Target, gliding motility protein GldC: MTRKSEIKFVVELDEKKMPEKILWQADDAEFEGMKEAKTMMLALWDKDDSLTLGIDLWTKDMLVNEMNMHFYQMMLKLGETYRKSTSDNETAKMFDDFASEFADKVKLFEKK
Starting binder, a nanobody numbered sequentially along the chain: EVQLVESGGGLVQAGGSLRLSCVASGITLGLYDMAWYRQPPGNERDWVATIDPLFTYYADSVKGRFTVSRDNAKNTLYLQMNSLEPEDTATYYCWDLFARIWGQGTLVTVSS

Computed backbone of the complex, before any changes:
């Protein structure tokens, strides 16, 4: 029998169908109950169509500077995922380099 | 003063086991991506293992022999290394993906 591991997302919408709250939990996660997030970006490689299905959500209270940090961290995560899945360290480093360029462009680490 | 401090390295005969520890201070490891890398003598750092909120991932060369884990109450990342081979000889580093910090490294030497 194959072991199953469920990941559950709950998106609460306001009256205009805009995300107000994003909650998640998972069978294998090291926490109990639902954890709250301000953004969710899912990318699924569709087995039949060989295309990426994307679902991108963020709550109304997500700030631009939080989104900038989120994108920076996502780019670093992409590099790490590429390294893990392909063992191609050199190409994976391209994501790290671009993340640094992005951080500079949006002035992510500059003091106000 | 954010620091990662590795320990547990040493000299071991082939076939032996070691458990490495990486204690974090100034940051909380939490559920975030943490990884082990290693640098064999005269070579670049290579990815070894990663732990994220749900799963663990391993380089092909260590699958089945190494296990990454963490204890958030102790703010510590672990690498259990079994069935060690001379090719596992390297300085082992822990890495915090989003904080972009390395530990100082711990030397593992595997003798024939």
């Amino acid at each position: 029998m194959t072991r199953k591991s469920e990941i559950k997302f709950v998106v609460e919408l306001d009256e205009k169908k805009m995300p107000e709250k994003i909650l998640w939990q998972a069978d294998d996660a090291e926490f109990e109950g639902m954890k709250e997030a301000k953004t969710m970006m899912l990318a699924l490689w569709d087995k039949d169509d060989s295309l990426t299905l994307g679902i991108d959500l963020w709550t109304k209270d997500m700030l631009v500077n939080e989104m900038n940090m989120h994108f920076y961290q996502m780019m670093l995560k992409l590099g790490e995922t590429y390294r893990k899945s392909t063992s191609d360290n050199e190409t994976a480093k391209m994501f790290d380099d671009f993340a640094s360029e992005f951080a500079d462009k949006v002035k992510l680490f500059e003091k106000k | 003063e954010v620091q990662l401090v590795e320990s547990g390295g040493g000299l071991v005969q082939a076939g032996g086991s070691l458990r490495l520890s990486c204690v974090a201070s100034g940051i909380t490891l939490g559920l975030y991506d943490m990884a082990w890398y290693r640098q064999p003598p005269g070579n670049e750092r290579d990815w070894v293992a990663t732990i994220d909120p749900l799963f663990t991932y391993y380089a092909d060369s260590v699958k089945g022999r190494f296990t990454v884990s963490r204890d958030n109450a102790k703010n510590t990342l672990y690498l259990q290394m079994n069935s060690l081979e001379p090719e596992d000889t390297a300085t082992y580093y822990c890495w915090d993906l989003f904080a972009r910090i390395w530990g100082q490294g711990t030397l593992v030497t595997v003798s024939s």

All structures and effects reported here were computed, not measured; they are likely to hold, but no experiment has verified them.

## Mutant 1: R100L

The first mutant replaced the arginine at position 100, in CDR3, with leucine. It was predicted to destabilize the complex by a large margin, so the baseline remained the starting design. There, the binder's Arg100 lay against the target's Leu76 and formed a salt bridge with the target's Asp96. The model could not place Leu100 reliably, so its contacts are unknown. A likely reason is that leucine, being uncharged, cannot pair with Asp96.

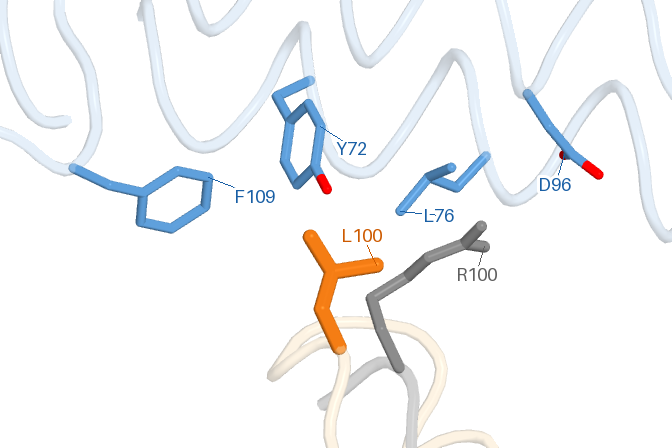
Close-up of R100L, with the old side chain in gray, the new one in orange, and the target's Tyr72, Leu76, Asp96 and Phe109 in blue. The close-ups each come from a single predicted structure, whose polar contacts are dashed; some don't hold up in repeat predictions, and the text doesn't count them.

## Mutant 2: F98Y

This single substitution, also in CDR3, added a hydroxyl group to the binder's Phe98. Predicted binding was essentially unchanged, and the baseline stayed as it was. Phe98 had rested against the target's Gln73, and Tyr98 did the same. The shared aromatic ring probably accounts for the similar result, with the extra hydroxyl contributing little.

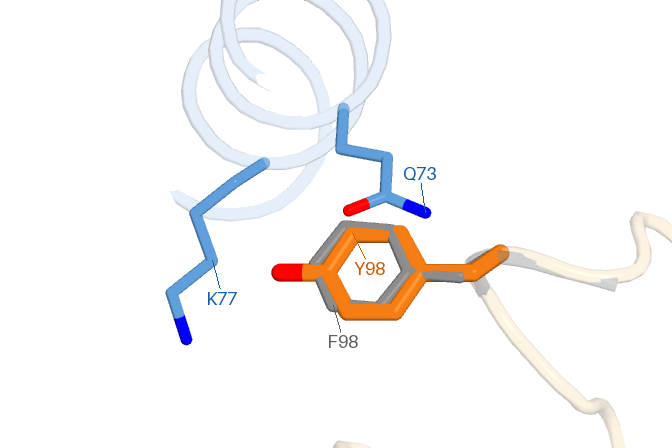
Close-up of F98Y, with the target's Gln73 and Lys77.

## Mutant 3: D33G and Y57S

Two substitutions were made together, D33G in CDR1 and Y57S in CDR2. Predicted binding was weaker, and neither was kept. The binder's Asp33 had formed a salt bridge with the target's Lys77; Gly33 made no lasting contact. Position 57 had only a marginal contact with the target's Lys84, before and after. Elsewhere, Leu31 lost its contact with the target's Phe31, while Pro53 gained a backbone-to-backbone hydrogen bond with Glu30, Leu54 reached Trp24 and Arg100 touched Asp96. The lost charge pair at position 33 is the likelier cause, though the two substitutions were not separated.

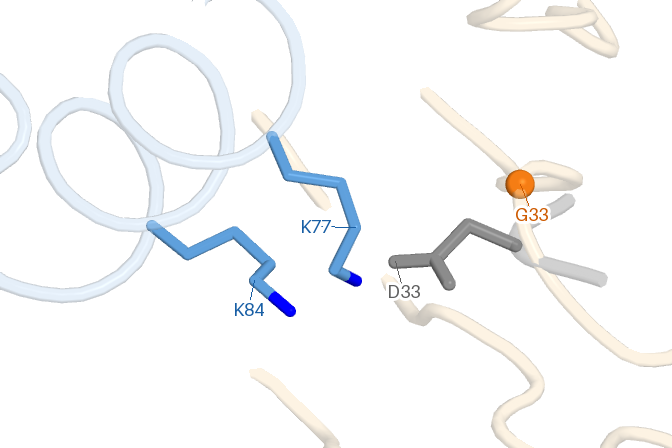
Close-up of D33G, with the target's Lys77 and Lys84.

## Mutant 4: L54V

Here the leucine at position 54, in CDR2, became valine, a smaller hydrophobic residue. The substitution was predicted to stabilize the complex, and L54V was carried into the baseline. The binder's Leu54 had sat against the target's Ile7, Ala26 and Ala29. Val54 kept the two alanines, gave up Ile7, and added Trp24 and Asp28. Nearby, the binder's Phe55 took up contact with Ile7, Pro53 gained a backbone-to-backbone hydrogen bond with Glu30, and Arg70 came to rest on Glu30. Valine's smaller size may have let this part of the loop settle closer to the target.

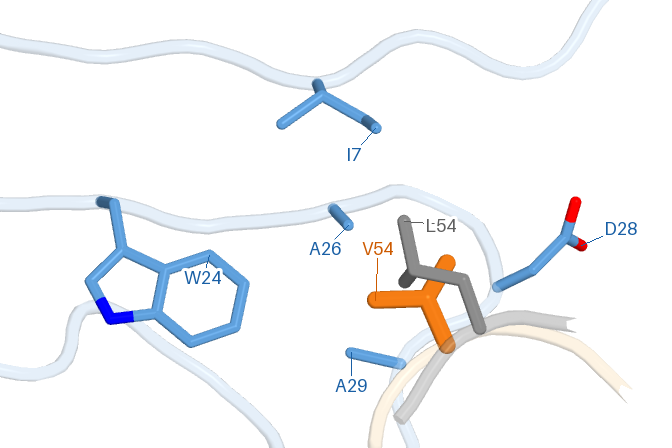
Close-up of L54V, with the target's Ile7, Trp24, Ala26, Asp28 and Ala29.

## Mutant 5: T28S, L29I, Y32L and Y57F

This mutant combined three CDR1 substitutions, T28S, L29I and Y32L, with Y57F in CDR2. The complex was predicted to be about as stable as before, and the baseline did not change. None of the four binder residues had a lasting contact with the target, and none of their replacements gained one. Changes of side chain away from the interface would be expected to matter little, as long as the loops keep their shape.

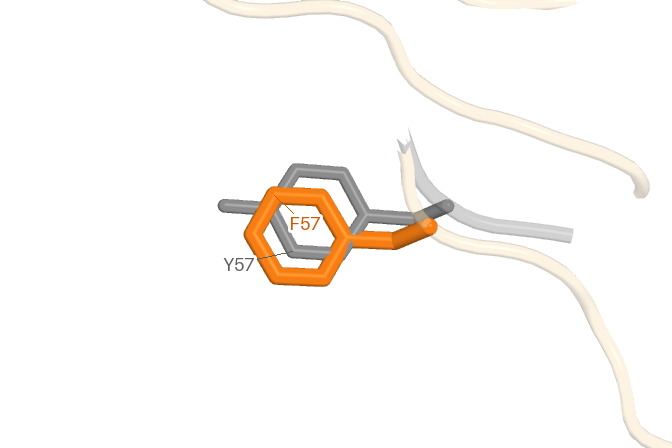
Close-up of Y57F; no target residue is close enough to be drawn.

## Mutant 6: D33E, P53V, V54F and F55V

D33E in CDR1 was combined with three neighboring CDR2 substitutions, P53V, V54F and F55V. The set was predicted to destabilize the complex, and the baseline was retained. The binder's Glu33 kept the salt bridge with the target's Lys77 and added one with Lys84, but it also came close to Glu80, which carries the same charge. Val53 lay against Trp24 in place of proline's backbone hydrogen bond with Glu30. Phe54 met Ser5, Ile7, Ala26 and Asp28, losing Trp24 and Ala29, while Val55 lost Phe55's contacts with Ser5 and Ile7. Arg70 also lost its salt bridge with Glu30. Two gains, Thr50 against Lys84 and an Asp52 salt bridge with Lys77, did not offset this. Repulsion between the two glutamates may have contributed, but no single substitution can be blamed.

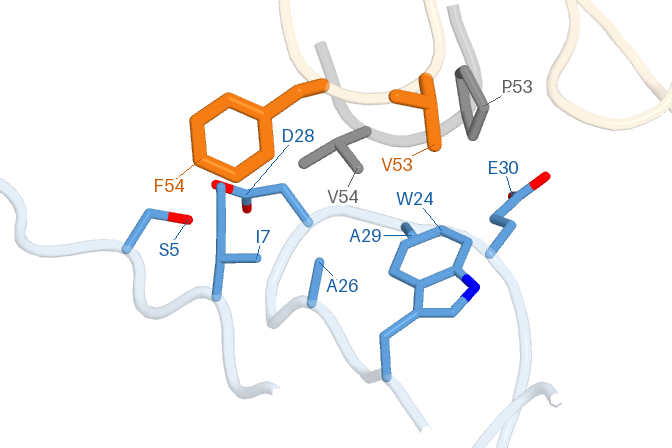
Close-up of V54F and P53V, with the target's Ser5, Ile7, Trp24, Ala26, Asp28, Ala29 and Glu30.

## Mutant 7: G30K and D52E

G30K in CDR1 was paired with D52E in CDR2, which lengthened an acidic side chain by one carbon. Predicted binding was stronger, and both substitutions joined the baseline. The binder's Asp52 had made only slight contact with the target's Glu30, whereas Glu52 formed salt bridges with Lys77 and Lys84. Position 30 had no lasting contact as glycine or as lysine, and Leu31 lost its contact with Phe31. The longer acid's reach to two lysines is the probable source of the gain, although G30K was not tested alone.

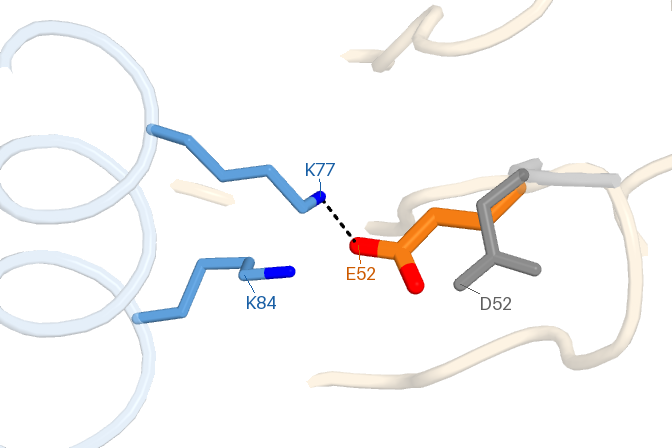
Close-up of D52E, with the target's Lys77 and Lys84.

## Mutant 8: R100Q

Position 100 was revisited, this time with glutamine, which is polar but uncharged. The predicted stability was nearly the same, and arginine stayed in the baseline. In this baseline, the binder's Arg100 touched the target's Leu76 and hydrogen-bonded to Ser100. Gln100 kept the first contact and lost the second. Its polar end may suit these surroundings better than leucine's greasy one, which would fit the contrast with R100L.

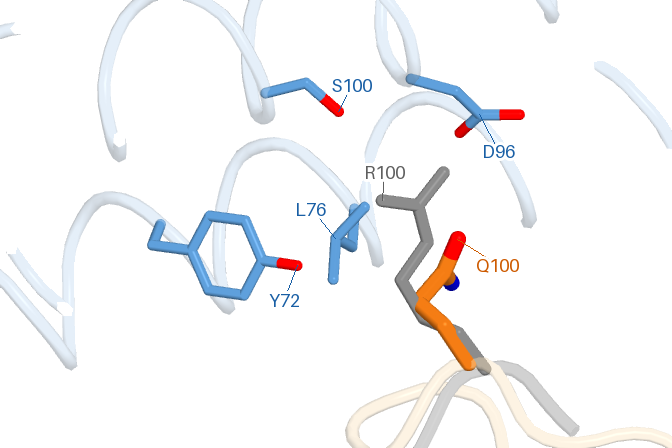
Close-up of R100Q, with the target's Tyr72, Leu76, Asp96 and Ser100.

## Mutant 9: P53T, F55L, L97M and F98L

Two CDR2 substitutions, P53T and F55L, were combined with two in CDR3, L97M and F98L. This mutant was predicted to be far less stable, and none of its substitutions was kept. The binder's Thr53 touched the target's Trp24 and Phe31 but lost the backbone hydrogen bond with Glu30. Leu55 gave up Ser5 and Ile7, Met97 let go of Leu76, and Leu98 kept Gln73 but not Lys77. Contacts also disappeared at unchanged residues: Tyr37 with Arg83, and Val54 with Asp28 and Ala29. Losing both aromatic rings, at 55 and 98, may have thinned the hydrophobic contact, but the four effects cannot be separated.

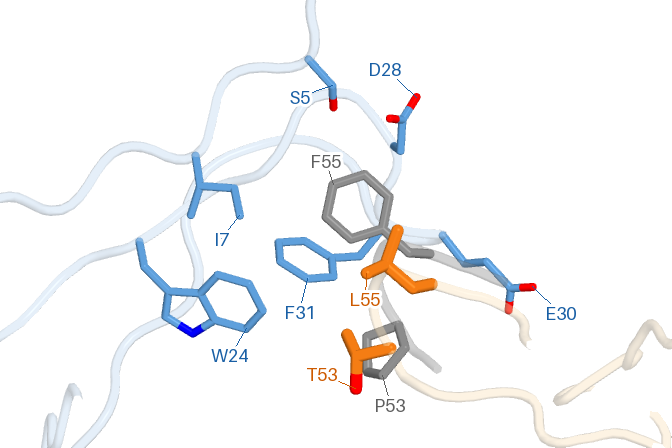
Close-up of P53T and F55L, with the target's Ser5, Ile7, Trp24, Asp28, Glu30 and Phe31.

## Mutant 10: A35K, E52D, L97R and F98H

The four substitutions were A35K in CDR1, E52D in CDR2, and L97R and F98H in CDR3. Predicted binding was much weaker, and the baseline was unchanged. Before, the binder's Ala35 grazed the target's Glu80, Glu52 bridged Lys77 and Lys84, Leu97 lay on Leu76, Lys77 and Glu80, and Phe98 covered Gln73 and Lys77. The mutant had no trustworthy placement, so its new contacts cannot be read. Bulky charged side chains at 35 and 97, where small or hydrophobic ones had been, are a plausible cause, but not an isolated one.

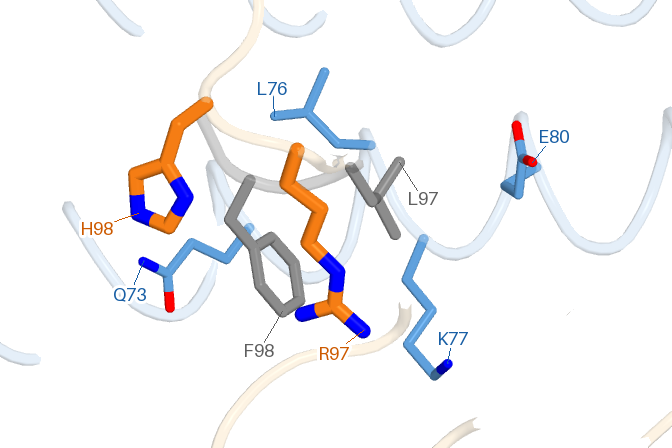
Close-up of L97R and F98H, laid onto the earlier design's pose, with the target's Gln73, Leu76, Lys77 and Glu80.

## Mutant 11: Y57H

Tyrosine 57, in CDR2, was replaced by histidine alone. The substitution was predicted to leave the stability of the complex much as it was, and it was not adopted. The binder's Tyr57 made only slight contact with the target's Lys84, and His57 did likewise. With so little contact at stake, a small effect is unsurprising.

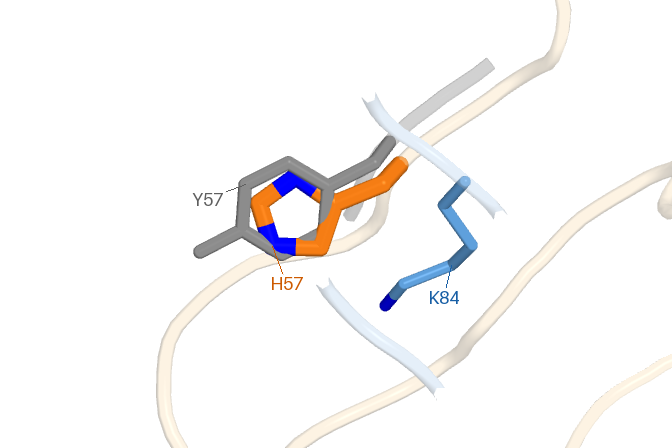
Close-up of Y57H, with the target's Lys84.

## Mutant 12: T50K, I51F, P53F and F98V

Three CDR2 substitutions, T50K, I51F and P53F, were joined by F98V in CDR3. Together they were predicted to destabilize the complex severely, and the baseline stood. The binder's Thr50 had rested on the target's Lys84, Ile51 had brushed Glu30, Pro53 had shared a backbone hydrogen bond with Glu30, and Phe98 had covered Gln73 and Lys77. No dependable arrangement emerged for the replacements. A lysine at 50 would probably be repelled by Lys84, though the other three changes could matter as much.

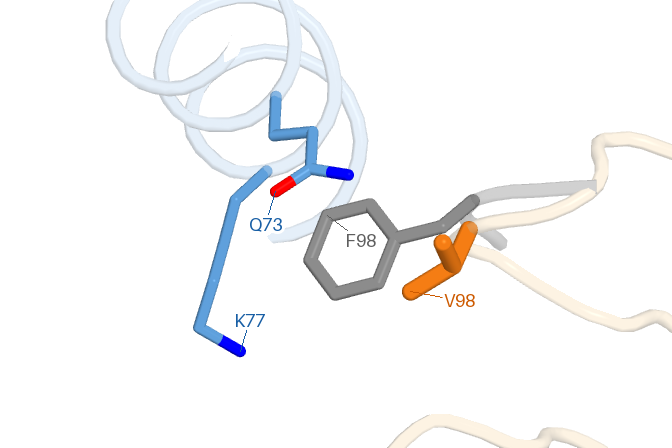
Close-up of F98V, laid onto the earlier design's pose, with the target's Gln73 and Lys77.

## Mutant 13: T28S

This mutant carried one conservative substitution in CDR1, threonine to serine at position 28. No meaningful change in binding was predicted, and the baseline kept its threonine. Neither the binder's Thr28 nor Ser28 had a lasting contact with the target. Both are small and polar, so a similar result is reasonable.

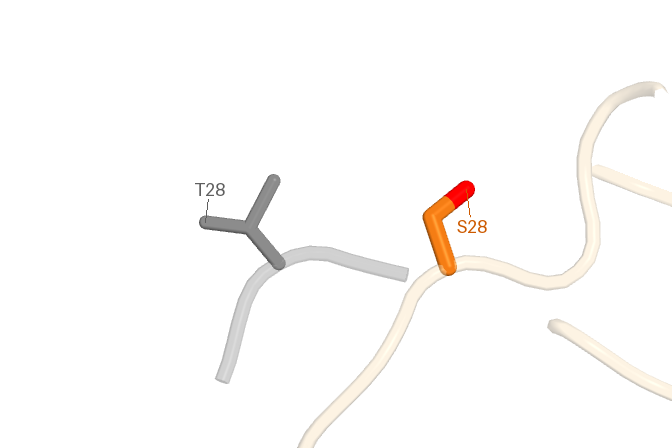
Close-up of T28S, with the old binder laid onto the new pose; no target residue is close enough to be drawn.

## Mutant 14: E52D and V54L

Two CDR2 positions returned to their starting residues, through E52D and V54L. Predicted binding was weaker, and the baseline kept Glu52 and Val54. The binder's Asp52 made only faint contact with the target's Lys77, where Glu52 had bridged Lys77 and Lys84. Leu54 regained Ile7 and lost Asp28. Pro53 lost its backbone hydrogen bond with Glu30, and Phe55 lost Ser5 and Ile7. The shorter acid probably fell short of the lysines, but the leucine may share the blame.

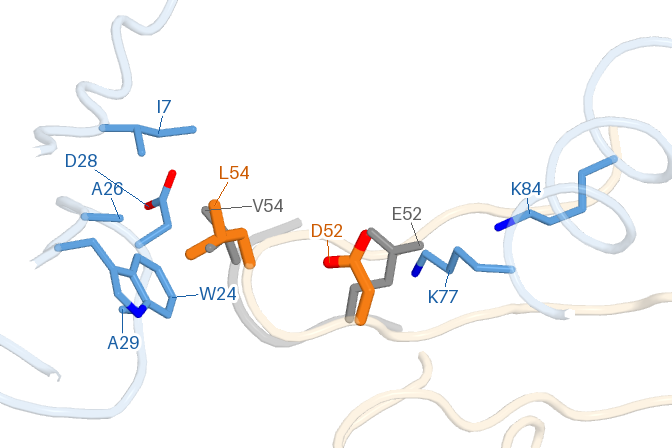
Close-up of V54L and E52D, with the target's Ile7, Trp24, Ala26, Asp28, Ala29, Lys77 and Lys84.

## Mutant 15: A35P, I51V, F55H and L97R

A35P in CDR1, I51V and F55H in CDR2, and L97R in CDR3 were introduced together. The complex was predicted to be far less stable, and all four were dropped. In the baseline, the binder's Ala35 and Ile51 made slight contacts with the target's Glu80 and Glu30, Phe55 met Ser5 and Ile7, and Leu97 covered Leu76, Lys77 and Glu80. The replacements could not be positioned reliably. Trading hydrophobic Leu97 for a charged arginine is one likely problem among several.

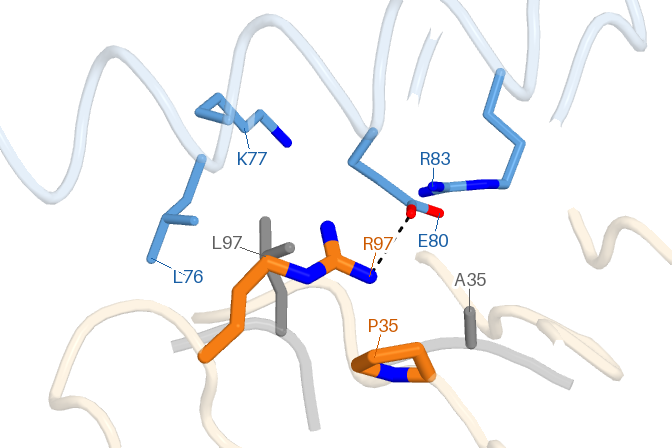
Close-up of L97R and A35P, with the target's Leu76, Lys77, Glu80 and Arg83.

## Mutant 16: T28S, L29S, Y32P and Y57H

Three CDR1 substitutions, T28S, L29S and Y32P, were combined with Y57H in CDR2. The set was predicted to stabilize the complex, and all four entered the baseline. None touched the target firmly: positions 28, 29 and 32 had no lasting contact before or after, and position 57 stayed at the edge of Lys84. The gains appeared at unchanged binder residues, where Asn72 hydrogen-bonded to the target's Glu30 and Arg100 to Tyr72. T28S and Y57H had each made little difference alone in this same baseline, so the gain probably depended on L29S, Y32P or the combination. The contacts do not show how.

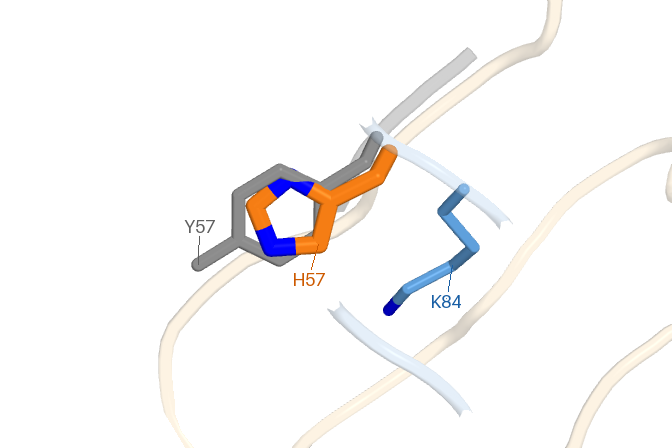
Close-up of Y57H, with the target's Lys84.

## Mutant 17: A35M, V54G, F55L and R100N

The substitutions were A35M in CDR1, V54G and F55L in CDR2, and R100N in CDR3. Predicted binding was drastically weaker, and the baseline was kept. The binder's Val54 had sat among the target's Trp24, Ala26, Asp28 and Ala29, Phe55 had met Ser5 and Ile7, and Arg100 had hydrogen-bonded to Tyr72 and Ser100 while covering Leu76. The mutant's own contacts could not be determined. Glycine offers no side chain to fill valine's place, which may be part of the reason.

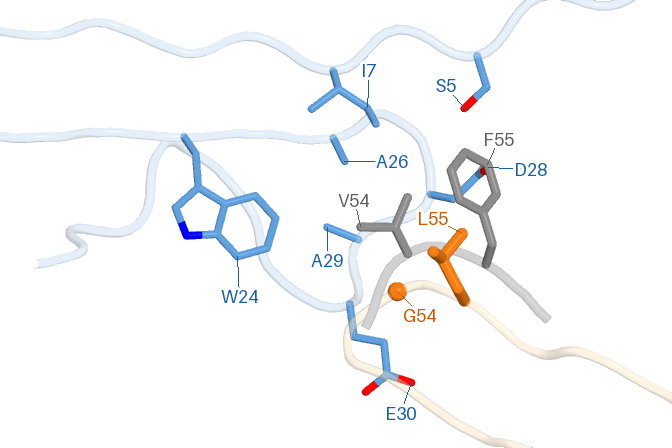
Close-up of V54G and F55L, with the target's Ser5, Ile7, Trp24, Ala26, Asp28, Ala29 and Glu30.

## Mutant 18: P53K and V54F

Two adjacent CDR2 substitutions, P53K and V54F, were made together. They were predicted to destabilize the complex strongly, and neither was retained. The binder shifted on the target. Lys53 made no lasting contact, while Phe54 met Trp24, Ala29, Phe31 and Lys35 and took over the backbone-to-backbone hydrogen bond with Glu30. Phe55 exchanged Ser5 and Ile7 for Trp24 and Ala26, and Glu52 lost its salt bridge with Lys84. A new hydrogen bond from the backbone of Arg45 to Asn89 did not compensate. Phenylalanine may simply be too large for valine's place, though P53K could also have driven the shift.

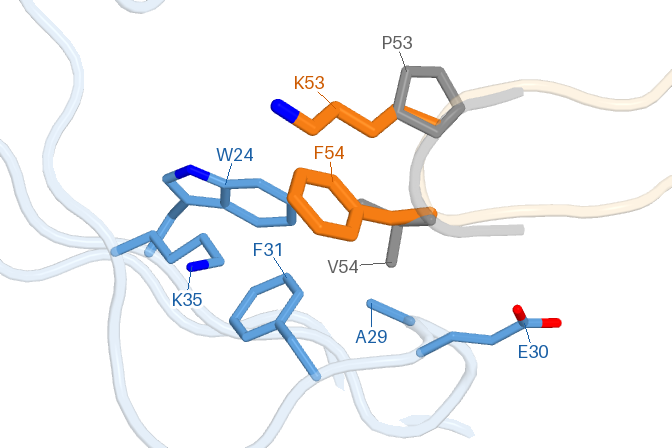
Close-up of V54F and P53K, with the old binder laid onto the new pose and the target's Trp24, Ala29, Glu30, Phe31 and Lys35.

## Final design

The best design was the baseline set by mutant 16, carrying T28S, L29S, G30K, Y32P, D52E, L54V and Y57H. Its predicted binding was far stronger than that of the starting nanobody.

Final binder: EVQLVESGGGLVQAGGSLRLSCVASGISSKLPDMAWYRQPPGNERDWVATIEPVFTHYADSVKGRFTVSRDNAKNTLYLQMNSLEPEDTATYYCWDLFARIWGQGTLVTVSS

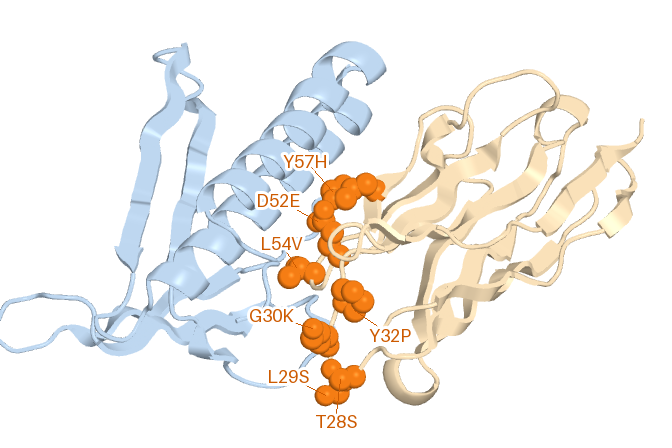
The whole final complex, with the target in pale blue, the binder in pale orange, and the side chains that differ from the start as orange spheres.

## What this target wants from a binder

The predictions favored acidic side chains facing the target's Lys77 and Lys84. Asp33 and Glu52 filled that role. Glutamate at 52 looked better than aspartate, although each comparison included a second substitution. At 33, glycine and glutamate both appeared in weaker mutants, so aspartate remains the safer choice. Added positive charge near these lysines is best avoided, as is an acid close to Glu80.

CDR2 needed a compact hydrophobic residue at 54, where valine beat leucine in a direct test; phenylalanine and glycine appeared only in losing combinations. Phe55, beside Ser5 and Ile7, and Pro53, with its backbone hydrogen bond to Glu30, also seemed worth keeping, but their replacements were never tested alone.

In CDR3, the predictions favored leucine at 97 and an aromatic residue at 98, where tyrosine matched phenylalanine. Position 100 called for a polar side chain long enough to lie along Leu76: arginine and glutamine scored alike, while leucine alone was very damaging. Ala35 is best left small, since lysine, proline and methionine all occurred in badly weakened mutants, again alongside other changes.

Arg70 and Asn72 met Glu30 in the final model and were never varied, so keeping them is a precaution. Positions 28 and 57 tolerated conservative or modest changes. The CDR1 set in mutant 16 is a reminder that residues without direct contact can still matter, for reasons the contacts leave open.